# Substitutions in a nanobody designed against Marinovum glutaredoxin

The target was glutaredoxin from Marinovum, or possibly one domain of it.

Target sequence: MSAPRPPMLIYSRSCRPCLRLARLARALSLGQLELRAAEDLPELPAEWRGQPVLCLPDGRSRIGAEAVIRALPGAVCGALVTRSRGKARHPQT

Starting nanobody, numbered sequentially along the chain: EVQLVESGGGVVQPGGSLRLSCVASRISVEDTIMAWYRQTPGNQRDWLATILSNGYIFYADSVKGRFTVSRDNAKNTVYLQMNSLRPEDTALYYCRDYDNNYWGQGTLVTVSS

Backbone model:
């Protein structure tokens, strides 16, 4: 079994509260939450413009500040659990 | 220098399917942000889809659910599977190495009855 990929939060550099939340969430996930600035990516889906987006390992996306805030604690916890199982010495079978 | 060669274009009836290929050289497609675009005469290139190096894939609304991107790292190739094709999908299709800003020459897709 391969470890699932980490969750990814797309944020805008121009939103300072968003950046602070993103950095805190990554720290709480022990670096397992990937961060991407929207400004460093090619085109994104039109419905994502001007909004933060949380991409989940199962392929779902949470679009907009409210949806991201509601989903972020679970995504951070899930990333920590996956890291523990995938990075443990002699990973679980 | 990066080279990207698209292939797989052709003529197809509405509702049909095609799979486009983009073979890369001098880069590894798994380490690069790769994207698909299309262009009709007199217009700017339209973004269709992106695959990030970490494997996340994003689609434009116009193609979501019909087009699928995949990657074969052993063949250093990115694919665009196009299903349920429509006449408005007629265009020259390009792949792009976003990180290095290289483009392929394009492959023509024509959808007509």
């Amino acid at each position: 079994m391969s470890a699932p990929r980490p969750p990814m939060l797309i944020y805008s550099r121009s939103c300072r509260p968003c950046l602070r939340l993103a950095r805190l969430a990554r720290a709480l996930s022990l670096g397992q939450l990937e961060l991407r600035a929207a400004e460093d990516l090619p085109e994104l889906p039109a419905e994502w413009r001007g909004q933060p987006v949380l991409c989940l390992p199962d392929g779902r996306s949470r679009i907009g500040a409210e949806a991201v805030i509601r989903a972020l604690p679970g995504a951070v916890c899930g990333a920590l659990v996956t890291r523990s199982r995938g990075k443990a010495r002699h990973p679980q079978t | 220098e990066v080279q990207l060669v698209e292939s797989g274009g052709g003529v197809v009836q509405p509702g049909g399917s095609l799979r486009l290929s983009c073979v890369a050289s001098r880069i590894s497609v798994e380490d690069t942000i790769m994207a698909w675009y299309r262009q009709t005469p007199g217009n700017q290139r339209d973004w269709l889809a992106t695959i990030l190096s970490n494997g996340y894939i994003f689609y434009a609304d116009s193609v979501k659910g019909r087009f699928t991107v995949s990657r074969d790292n052993a063949k250093n190739t990115v694919y665009l599977q196009m299903n349920s094709l429509r006449p408005e999908d007629t265009a020259l299709y390009y792949c792009r190495d976003y990180d290095n800003n290289y483009w392929g020459q394009g492959t023509l897709v024509t959808v007509s009855s």

All structures and effects described here were computed by comparing predicted interfaces, and none was measured.

## Glu30 to Ser, Leu52 to Phe, Tyr56 to Phe and Tyr98 to Ser

Following these substitutions, predicted binding was greatly reduced, and the mutant could not be placed reliably. In the binder's CDR2, Leu52 had packed against target Met8 and Leu41, while Tyr56 hydrogen-bonded to the backbone of target Pro6 and Cys55. In CDR3, Tyr98 had rested on target Leu41 and Pro42. With all three altered together, no single cause stood out.

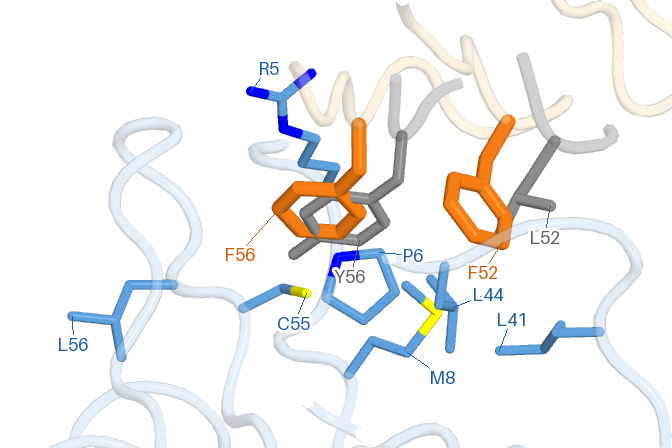
Tyr56 to Phe and Leu52 to Phe near target Met8, Leu41 and Cys55, with old side chains gray, new ones orange and target residues blue. Dashes in these pictures mark polar contacts in a single prediction; the discussion ignores those that don't recur across predictions.

## Gly55 to Asp and Arg96 to His

According to the model, this pair likely diminished binding. The backbone of binder Gly55 had hydrogen-bonded to target Arg5, which Asp55 only grazed despite its complementary charge. Glycine may have allowed a backbone shape that aspartate disfavors. Neither Arg96 nor His96 engaged the target consistently.

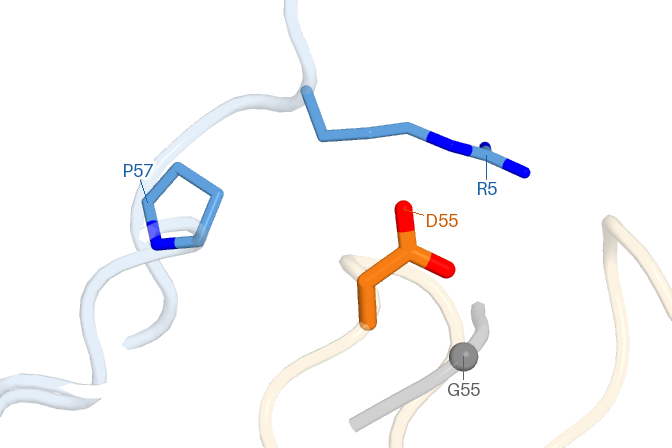
Gly55 to Asp beside target Arg5 and Pro57.

## Tyr59 to His and Tyr98 to Val

These substitutions yielded a binder predicted to grip the target more firmly, and it became the parent sequence. Binder Val98 kept the packing on target Pro42 but gave up tyrosine's contacts with Leu41, while His59 lost a marginal contact with target Pro45.

The pose also shifted. Binder Leu52 reached target Cys55, Ser53 hydrogen-bonded to target Glu34, and Asn54 bonded to the backbone of target Pro6. Binder Ile33 left target Pro42, and framework Trp47 left target Leu44 and Pro45. The gain plausibly came from this reseating of CDR2.

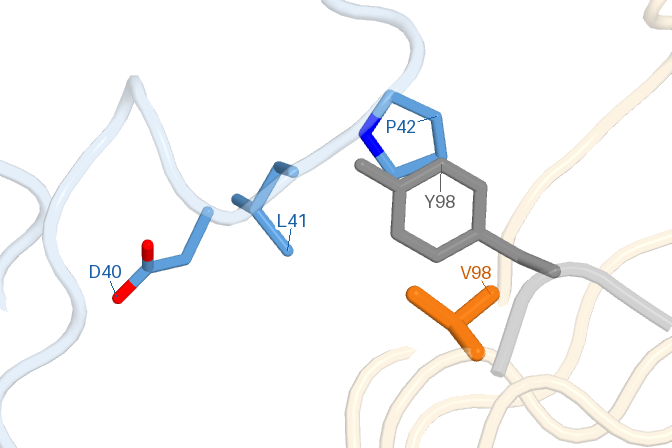
Tyr98 to Val beside target Asp40, Leu41 and Pro42.

## Leu52 to Phe and Tyr56 to Phe

This pair was likely a major setback, leaving no dependable pose. In the parent sequence, Leu52 lay against target strand residues Met8 and Cys55, where a rigid ring might not fit. Binder Tyr56 now packed on target Trp48, Cys55 and Gly59 to Ser61, and phenylalanine could not retain its hydrogen bond to Ser61. Either change could have been responsible.

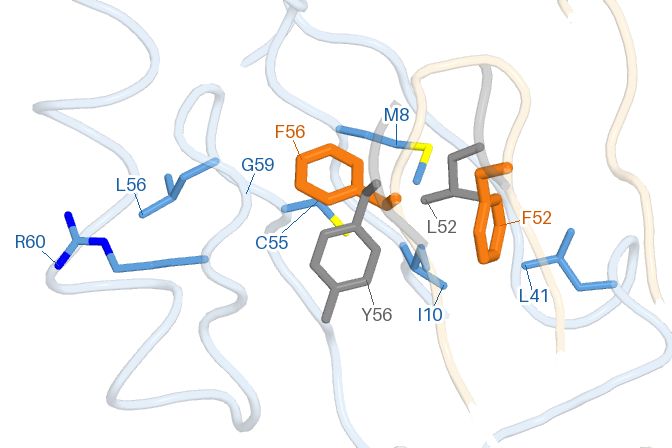
Tyr56 to Phe and Leu52 to Phe among target Met8, Cys55, Gly59 and Arg60.

## Ser53 to Tyr, Asn54 to Met, Tyr56 to Phe and Arg96 to Lys

With these four substitutions, modelled binding fell sharply and the complex became uncertain. Binder Ser53 had hydrogen-bonded to target Glu34, and Asn54 to the backbone of target Pro6 and Cys55. Bulky tyrosine and nonpolar methionine were probably poor replacements, although the changes at Tyr56 and at Arg96, which had packed on target Pro42, could also have contributed.

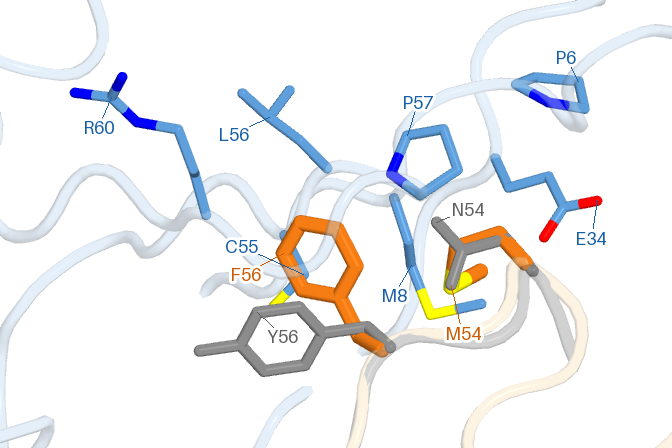
Tyr56 to Phe and Asn54 to Met, laid onto the parent's pose near target Pro6, Cys55 and Arg60.

## Leu52 to Gly and Phe58 to Trp

The model indicated that this pair likely weakened binding severely, and it found no convincing pose. Glycine removed the binder side chain that covered target Met8 and Cys55. Tryptophan enlarged the CDR2 ring that sat against target Leu44, Pro45 and Trp48, so the mutant may have combined a cavity with crowding.

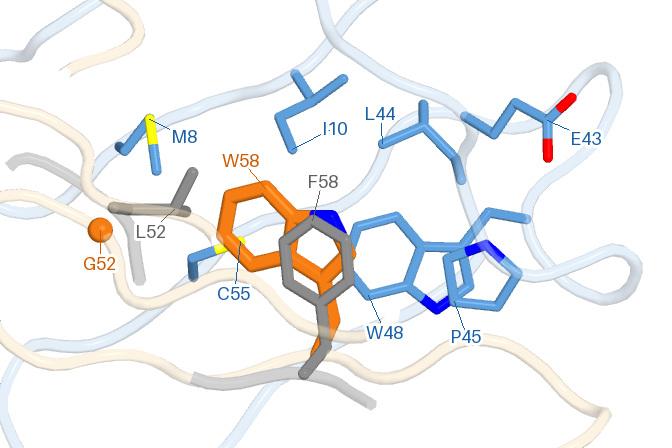
Phe58 to Trp and Leu52 to Gly near target Met8, Pro45, Trp48 and Cys55.

## Glu30 to Ala and Ile33 to Lys

These CDR1 substitutions produced a binder expected to hold the target much less firmly than the parent sequence. Ala30 lost the backbone hydrogen bond that Glu30 had made to target Arg5. Lys33 bonded to the backbone of target Asp40, whereas isoleucine had only brushed Arg36 and Leu41.

The pose moved, restoring binder Trp47's packing on target Leu44 and Pro45 but breaking the CDR2 contacts gained earlier with target Cys55, Glu34 and Pro6. Those losses apparently outweighed the gains.

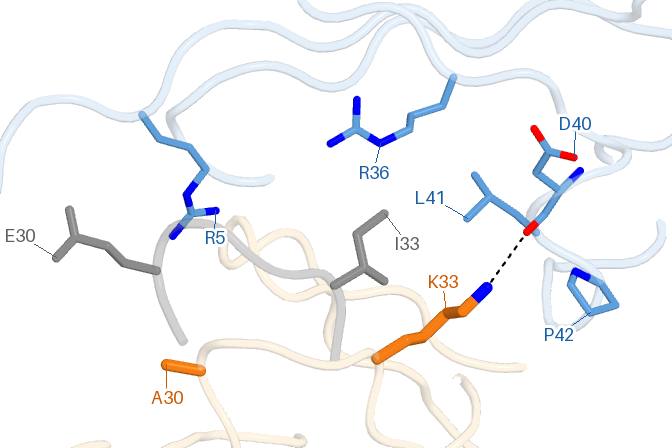
Ile33 to Lys and Glu30 to Ala near target Arg5, Arg36 and Asp40.

## Ser53 to Asp, Asn54 to Leu, Phe58 to Leu and Asp99 to Asn

This combination was likely a large step backward, and its placement was unresolved. Binder Asp53 may have been repelled by target Glu34, and Leu54 lacked asparagine's hydrogen-bonding amide. Leu58 offered less surface to target Trp48, while Asn99 lacked the charge behind Asp99's salt bridge with target Arg36.

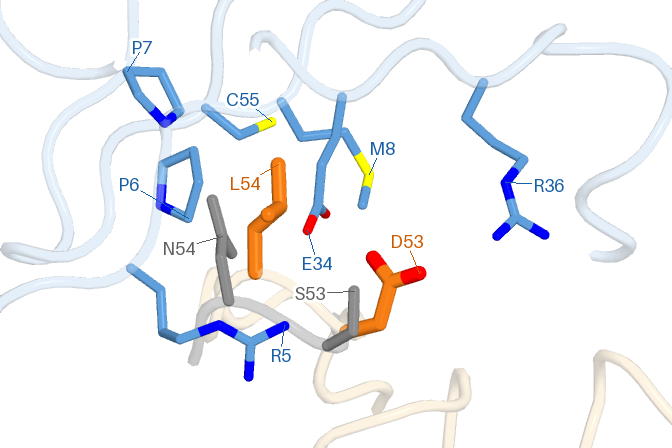
Asn54 to Leu and Ser53 to Asp, superimposed on the parent's pose near target Pro6, Glu34 and Cys55.

## Glu30 to Lys, Ile33 to Leu, Val98 to Ser and Asp99 to Glu

After these substitutions, predicted binding was far weaker, with no trustworthy pose. Binder Lys30 brought positive charge near target Arg5, and Ser98 offered less nonpolar surface to target Pro42. Leu33 and Glu99 preserved chemistry but altered shape or reach near target Arg36. Their individual effects could not be separated.

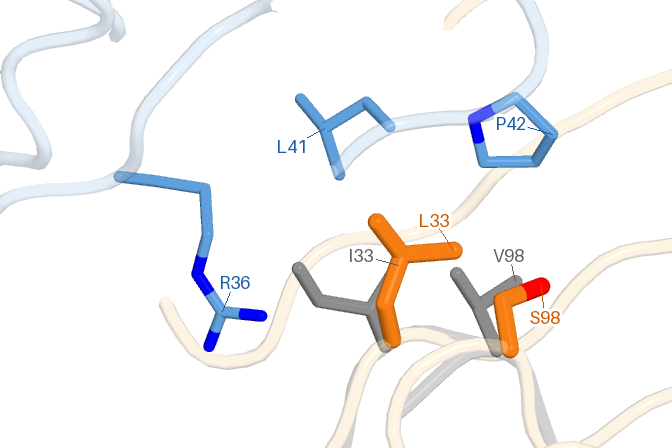
Ile33 to Leu and Val98 to Ser, laid onto the parent's pose beside target Arg36, Leu41 and Pro42.

## Ile33 to Trp, Asn54 to Met, Val98 to Ile and Asp99 to Tyr

By the model's account, this set likely impaired binding greatly, and no clear complex emerged. The mutant lacked both the Asn54 amide that bonded to the target backbone and the Asp99 charge that paired with target Arg36. Added bulk at binder positions 33 and 98, near target Leu41 and Pro42, may have compounded the loss.

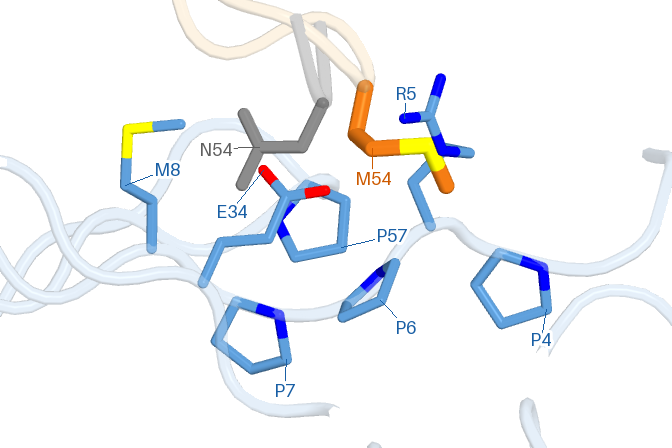
Asn54 to Met, superimposed on the parent's pose near target Pro6, Pro7 and Met8.

## Tyr56 to Phe and His59 to Tyr

This pair gave a binder predicted to grip more firmly, and it became the parent sequence. Phe56 lost the hydrogen bond to target Ser61 but retained all the packing on target Trp48, Cys55 and Gly59 to Ser61. The binder's restored Tyr59 made no lasting contact, so the contacts did not explain the gain. Nevertheless, the hydroxyl at position 56 appeared dispensable, which pointed toward Phe52 as the problem in the earlier double phenylalanine mutant.

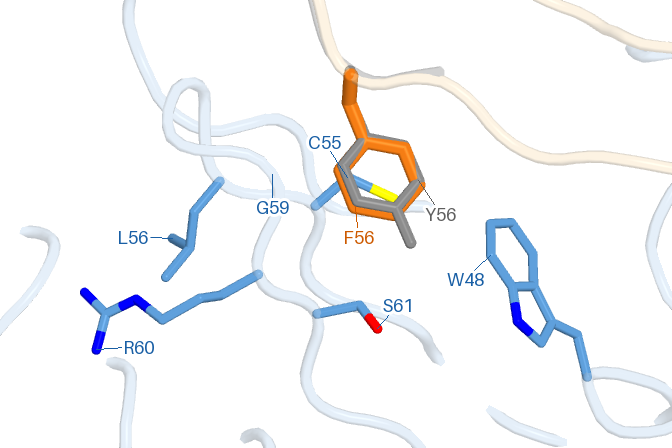
Tyr56 to Phe against target Trp48, Cys55, Arg60 and Ser61.

## Leu52 to Asp, Phe56 to Leu, Arg96 to Pro and Asp99 to Leu

These substitutions were likely a severe setback, and the pose became indeterminate. Binder Asp52 introduced charge where leucine had met nonpolar target Met8 and Cys55, and Leu56 removed the broad aromatic face. In CDR3, Pro96 may have distorted the backbone, while Leu99 could not form a salt bridge with target Arg36.

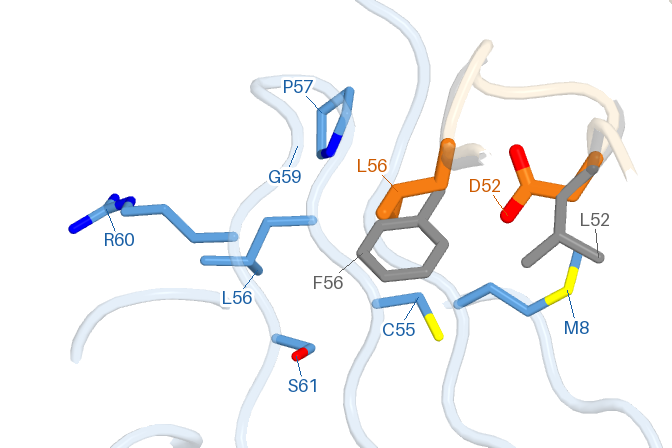
Phe56 to Leu and Leu52 to Asp, laid onto the parent's pose near target Met8, Cys55 and Arg60.

## Ile33 to Trp and Asn54 to Ser

Following Ile33 to Trp and Asn54 to Ser, computed binding dropped steeply, without a reliable pose. Binder Ile33 had by now packed against target Arg36 and Leu41, where tryptophan may have been too large. Ser54, although polar, was perhaps too short to bridge the backbone of target Pro6 and Cys55.

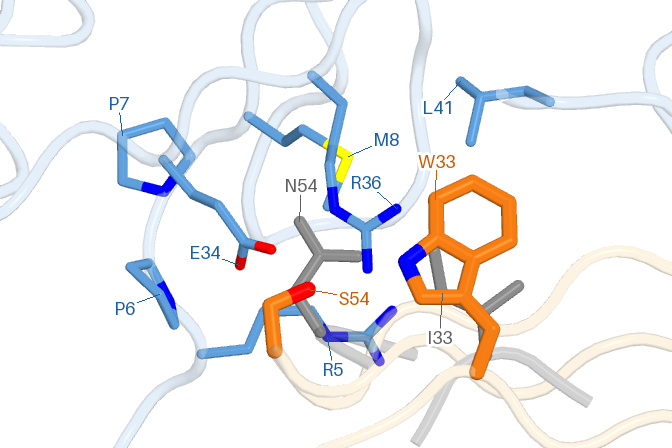
Asn54 to Ser and Ile33 to Trp near target Pro6, Arg36 and Leu41.

## Glu30 to Met, Phe58 to Ile, Arg96 to Lys and Val98 to Asn

From what the model said, these substitutions likely enhanced binding, and all four entered the parent sequence. Binder Met30 kept the backbone hydrogen bond to target Arg5 and added packing against it. Asn98 stayed on target Pro42 and gained a hydrogen bond to the backbone of target Asp40. The smaller Ile58 retained target Pro45 and Trp48 but released Leu44, and Lys96 lost contact with Pro42.

Elsewhere, binder Trp47 reached target Pro42 and Asn54 reached target Pro57, while framework Tyr37 stopped packing on target Glu43. The new contacts plausibly outweighed the losses, though no substitution could be credited alone.

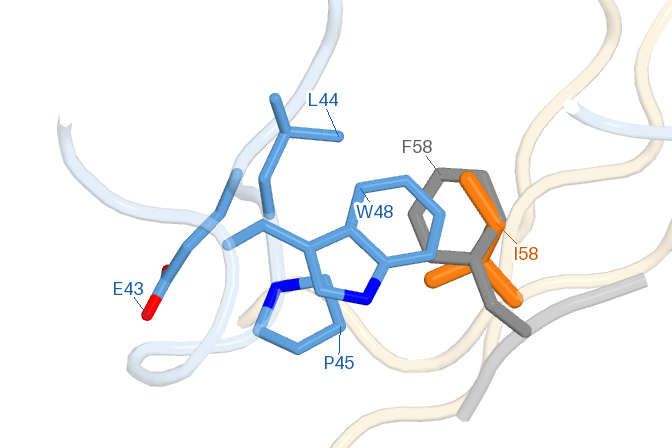
Phe58 to Ile beside target Leu44, Pro45 and Trp48.

## Ile33 to Asp, Thr50 to Leu, Asn54 to Phe and Phe56 to Ile

This set yielded a binder predicted to grip far less firmly, with no settled position on the target. Asp33 replaced nonpolar packing on target Arg36 and Leu41 with a charge, and Leu50 added bulk where threonine had met target Pro42. Phe54 lacked the amide that bonded to the target backbone, and Ile56 probably covered less of the surface around target Cys55.

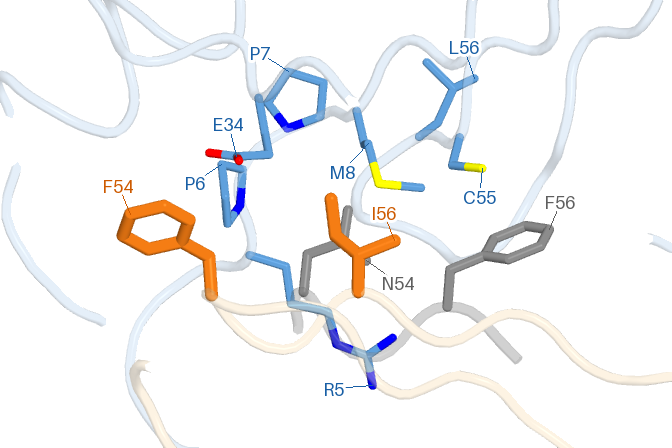
Phe56 to Ile and Asn54 to Phe near target Pro6, Met8 and Cys55.

## Phe56 to Asp and Asn98 to Gly

This pair was likely a substantial setback, and the model could not position the mutant with confidence. Binder Asp56 exchanged a well-packed ring for a small carboxylate, which nearby target Arg60 apparently did not rescue. Gly98 had no side chain to engage target Asp40 or Pro42.

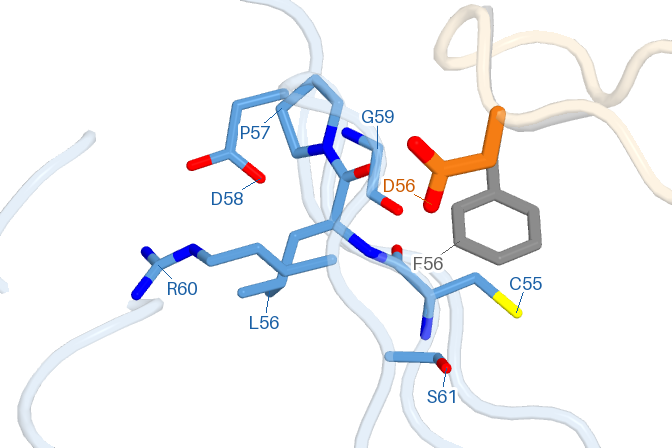
Phe56 to Asp, superimposed on the parent's pose near target Cys55, Gly59, Arg60 and Ser61.

## Asp31 to Phe and Leu52 to Tyr

With Asp31 to Phe and Leu52 to Tyr, predicted binding was much reduced and the pose uncertain. Binder Asp31 had made only glancing contact with target Arg5, so suspicion fell mainly on Tyr52. Like phenylalanine, it may have been too bulky to lie against target Met8 and Cys55.

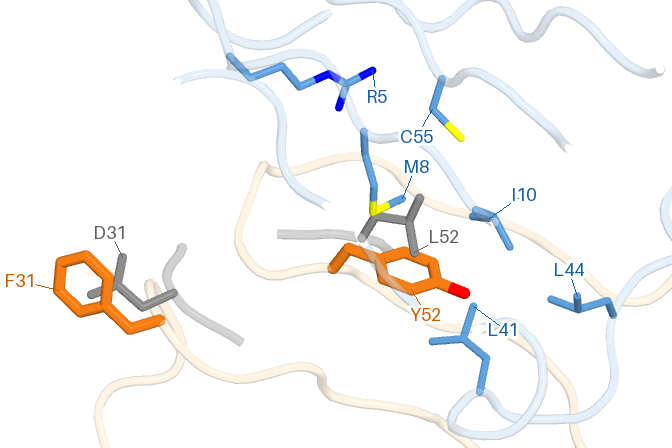
Leu52 to Tyr and Asp31 to Phe near target Arg5, Met8 and Cys55.

## Ile58 to Trp and Asn98 to Asp

The model suggested that this pair likely diminished binding greatly. Yet binder Trp58 extended its packing to target Leu41 and Leu44 and hydrogen-bonded to the backbone of target Glu43. Asp98 stayed on target Pro42 and traded its bond to the Asp40 backbone for a salt bridge with target Arg36. These contacts did not account for the decline, and a richer interface did not ensure a better prediction.

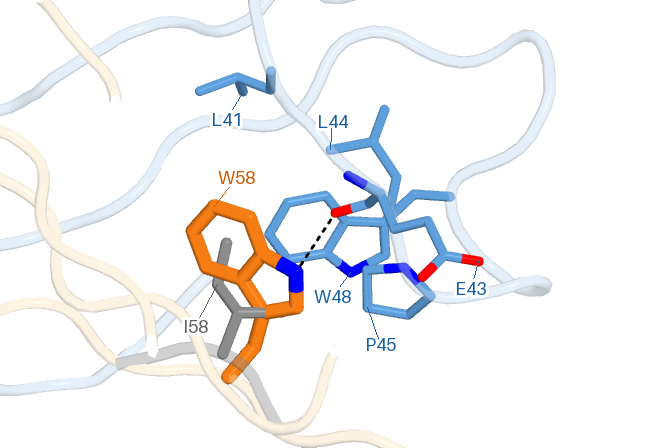
Ile58 to Trp among target Leu41, Glu43, Leu44, Pro45 and Trp48.

## Thr50 to Ile, Leu52 to Phe, Ser53 to Ala and Asp99 to Gly

These substitutions gave a binder expected to hold the target far more weakly, without a credible pose. Ala53 could not hydrogen-bond to target Glu34, nor could Gly99 pair with target Arg36. Binder Ile50 and Phe52 may also have crowded target Pro42 and Met8, respectively.

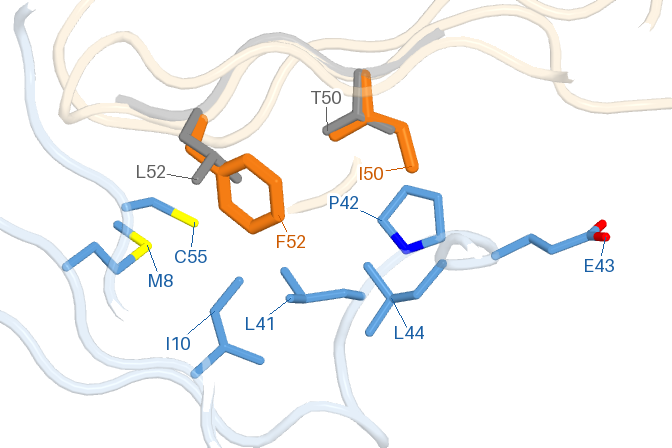
Leu52 to Phe and Thr50 to Ile, laid onto the parent's pose near target Met8, Pro42 and Cys55.

## The resulting design

The best design carried Glu30 to Met, Tyr56 to Phe, Phe58 to Ile, Arg96 to Lys and Tyr98 to Asn relative to the start. It was predicted to bind far better than the starting nanobody, through a confidently modelled interface.

Final sequence: EVQLVESGGGVVQPGGSLRLSCVASRISVMDTIMAWYRQTPGNQRDWLATILSNGFIIYADSVKGRFTVSRDNAKNTVYLQMNSLRPEDTALYYCKDNDNNYWGQGTLVTVSS

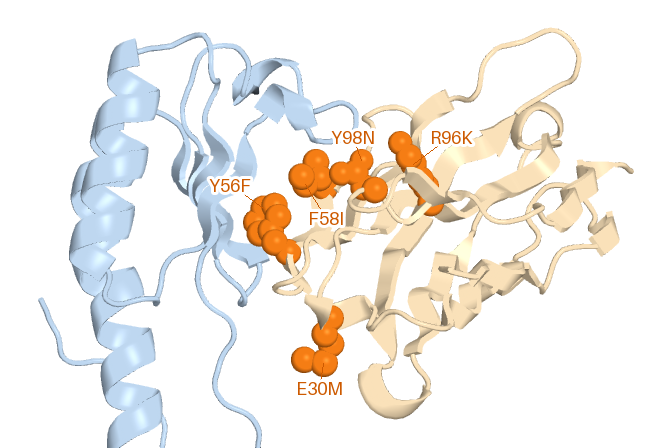
The whole final complex, with the target pale blue, the binder pale orange and side chains differing from the start as orange spheres.

## What the predictions favored against this target

The predictions favored a CDR2 that combined nonpolar packing with small polar side chains. Binder Leu52 covered target Met8 and Cys55, an aromatic ring at position 56 lay between target Trp48 and Ser61, and isoleucine or phenylalanine at position 58 met target Pro45 and Trp48. Binder Ser53 bonded to target Glu34, and Asn54 to the backbone of target Pro6 and Cys55.

Around this core, the favored binder placed Met30 on target Arg5, Ile33 on target Arg36 and Leu41, and Trp47 and Thr50 on target Pro42. In CDR3, valine or asparagine suited position 98 beside target Pro42, and Asp99 supplied the charge for target Arg36.

The changes to avoid were aromatic, charged or absent side chains at binder position 52, loss of the ring at 56, tryptophan at 58, and replacement of Ile33, Thr50, Ser53, Asn54 or Asp99. Every mutant with such a change was predicted to bind far worse, but each also carried other substitutions, so these preferences remained inferences.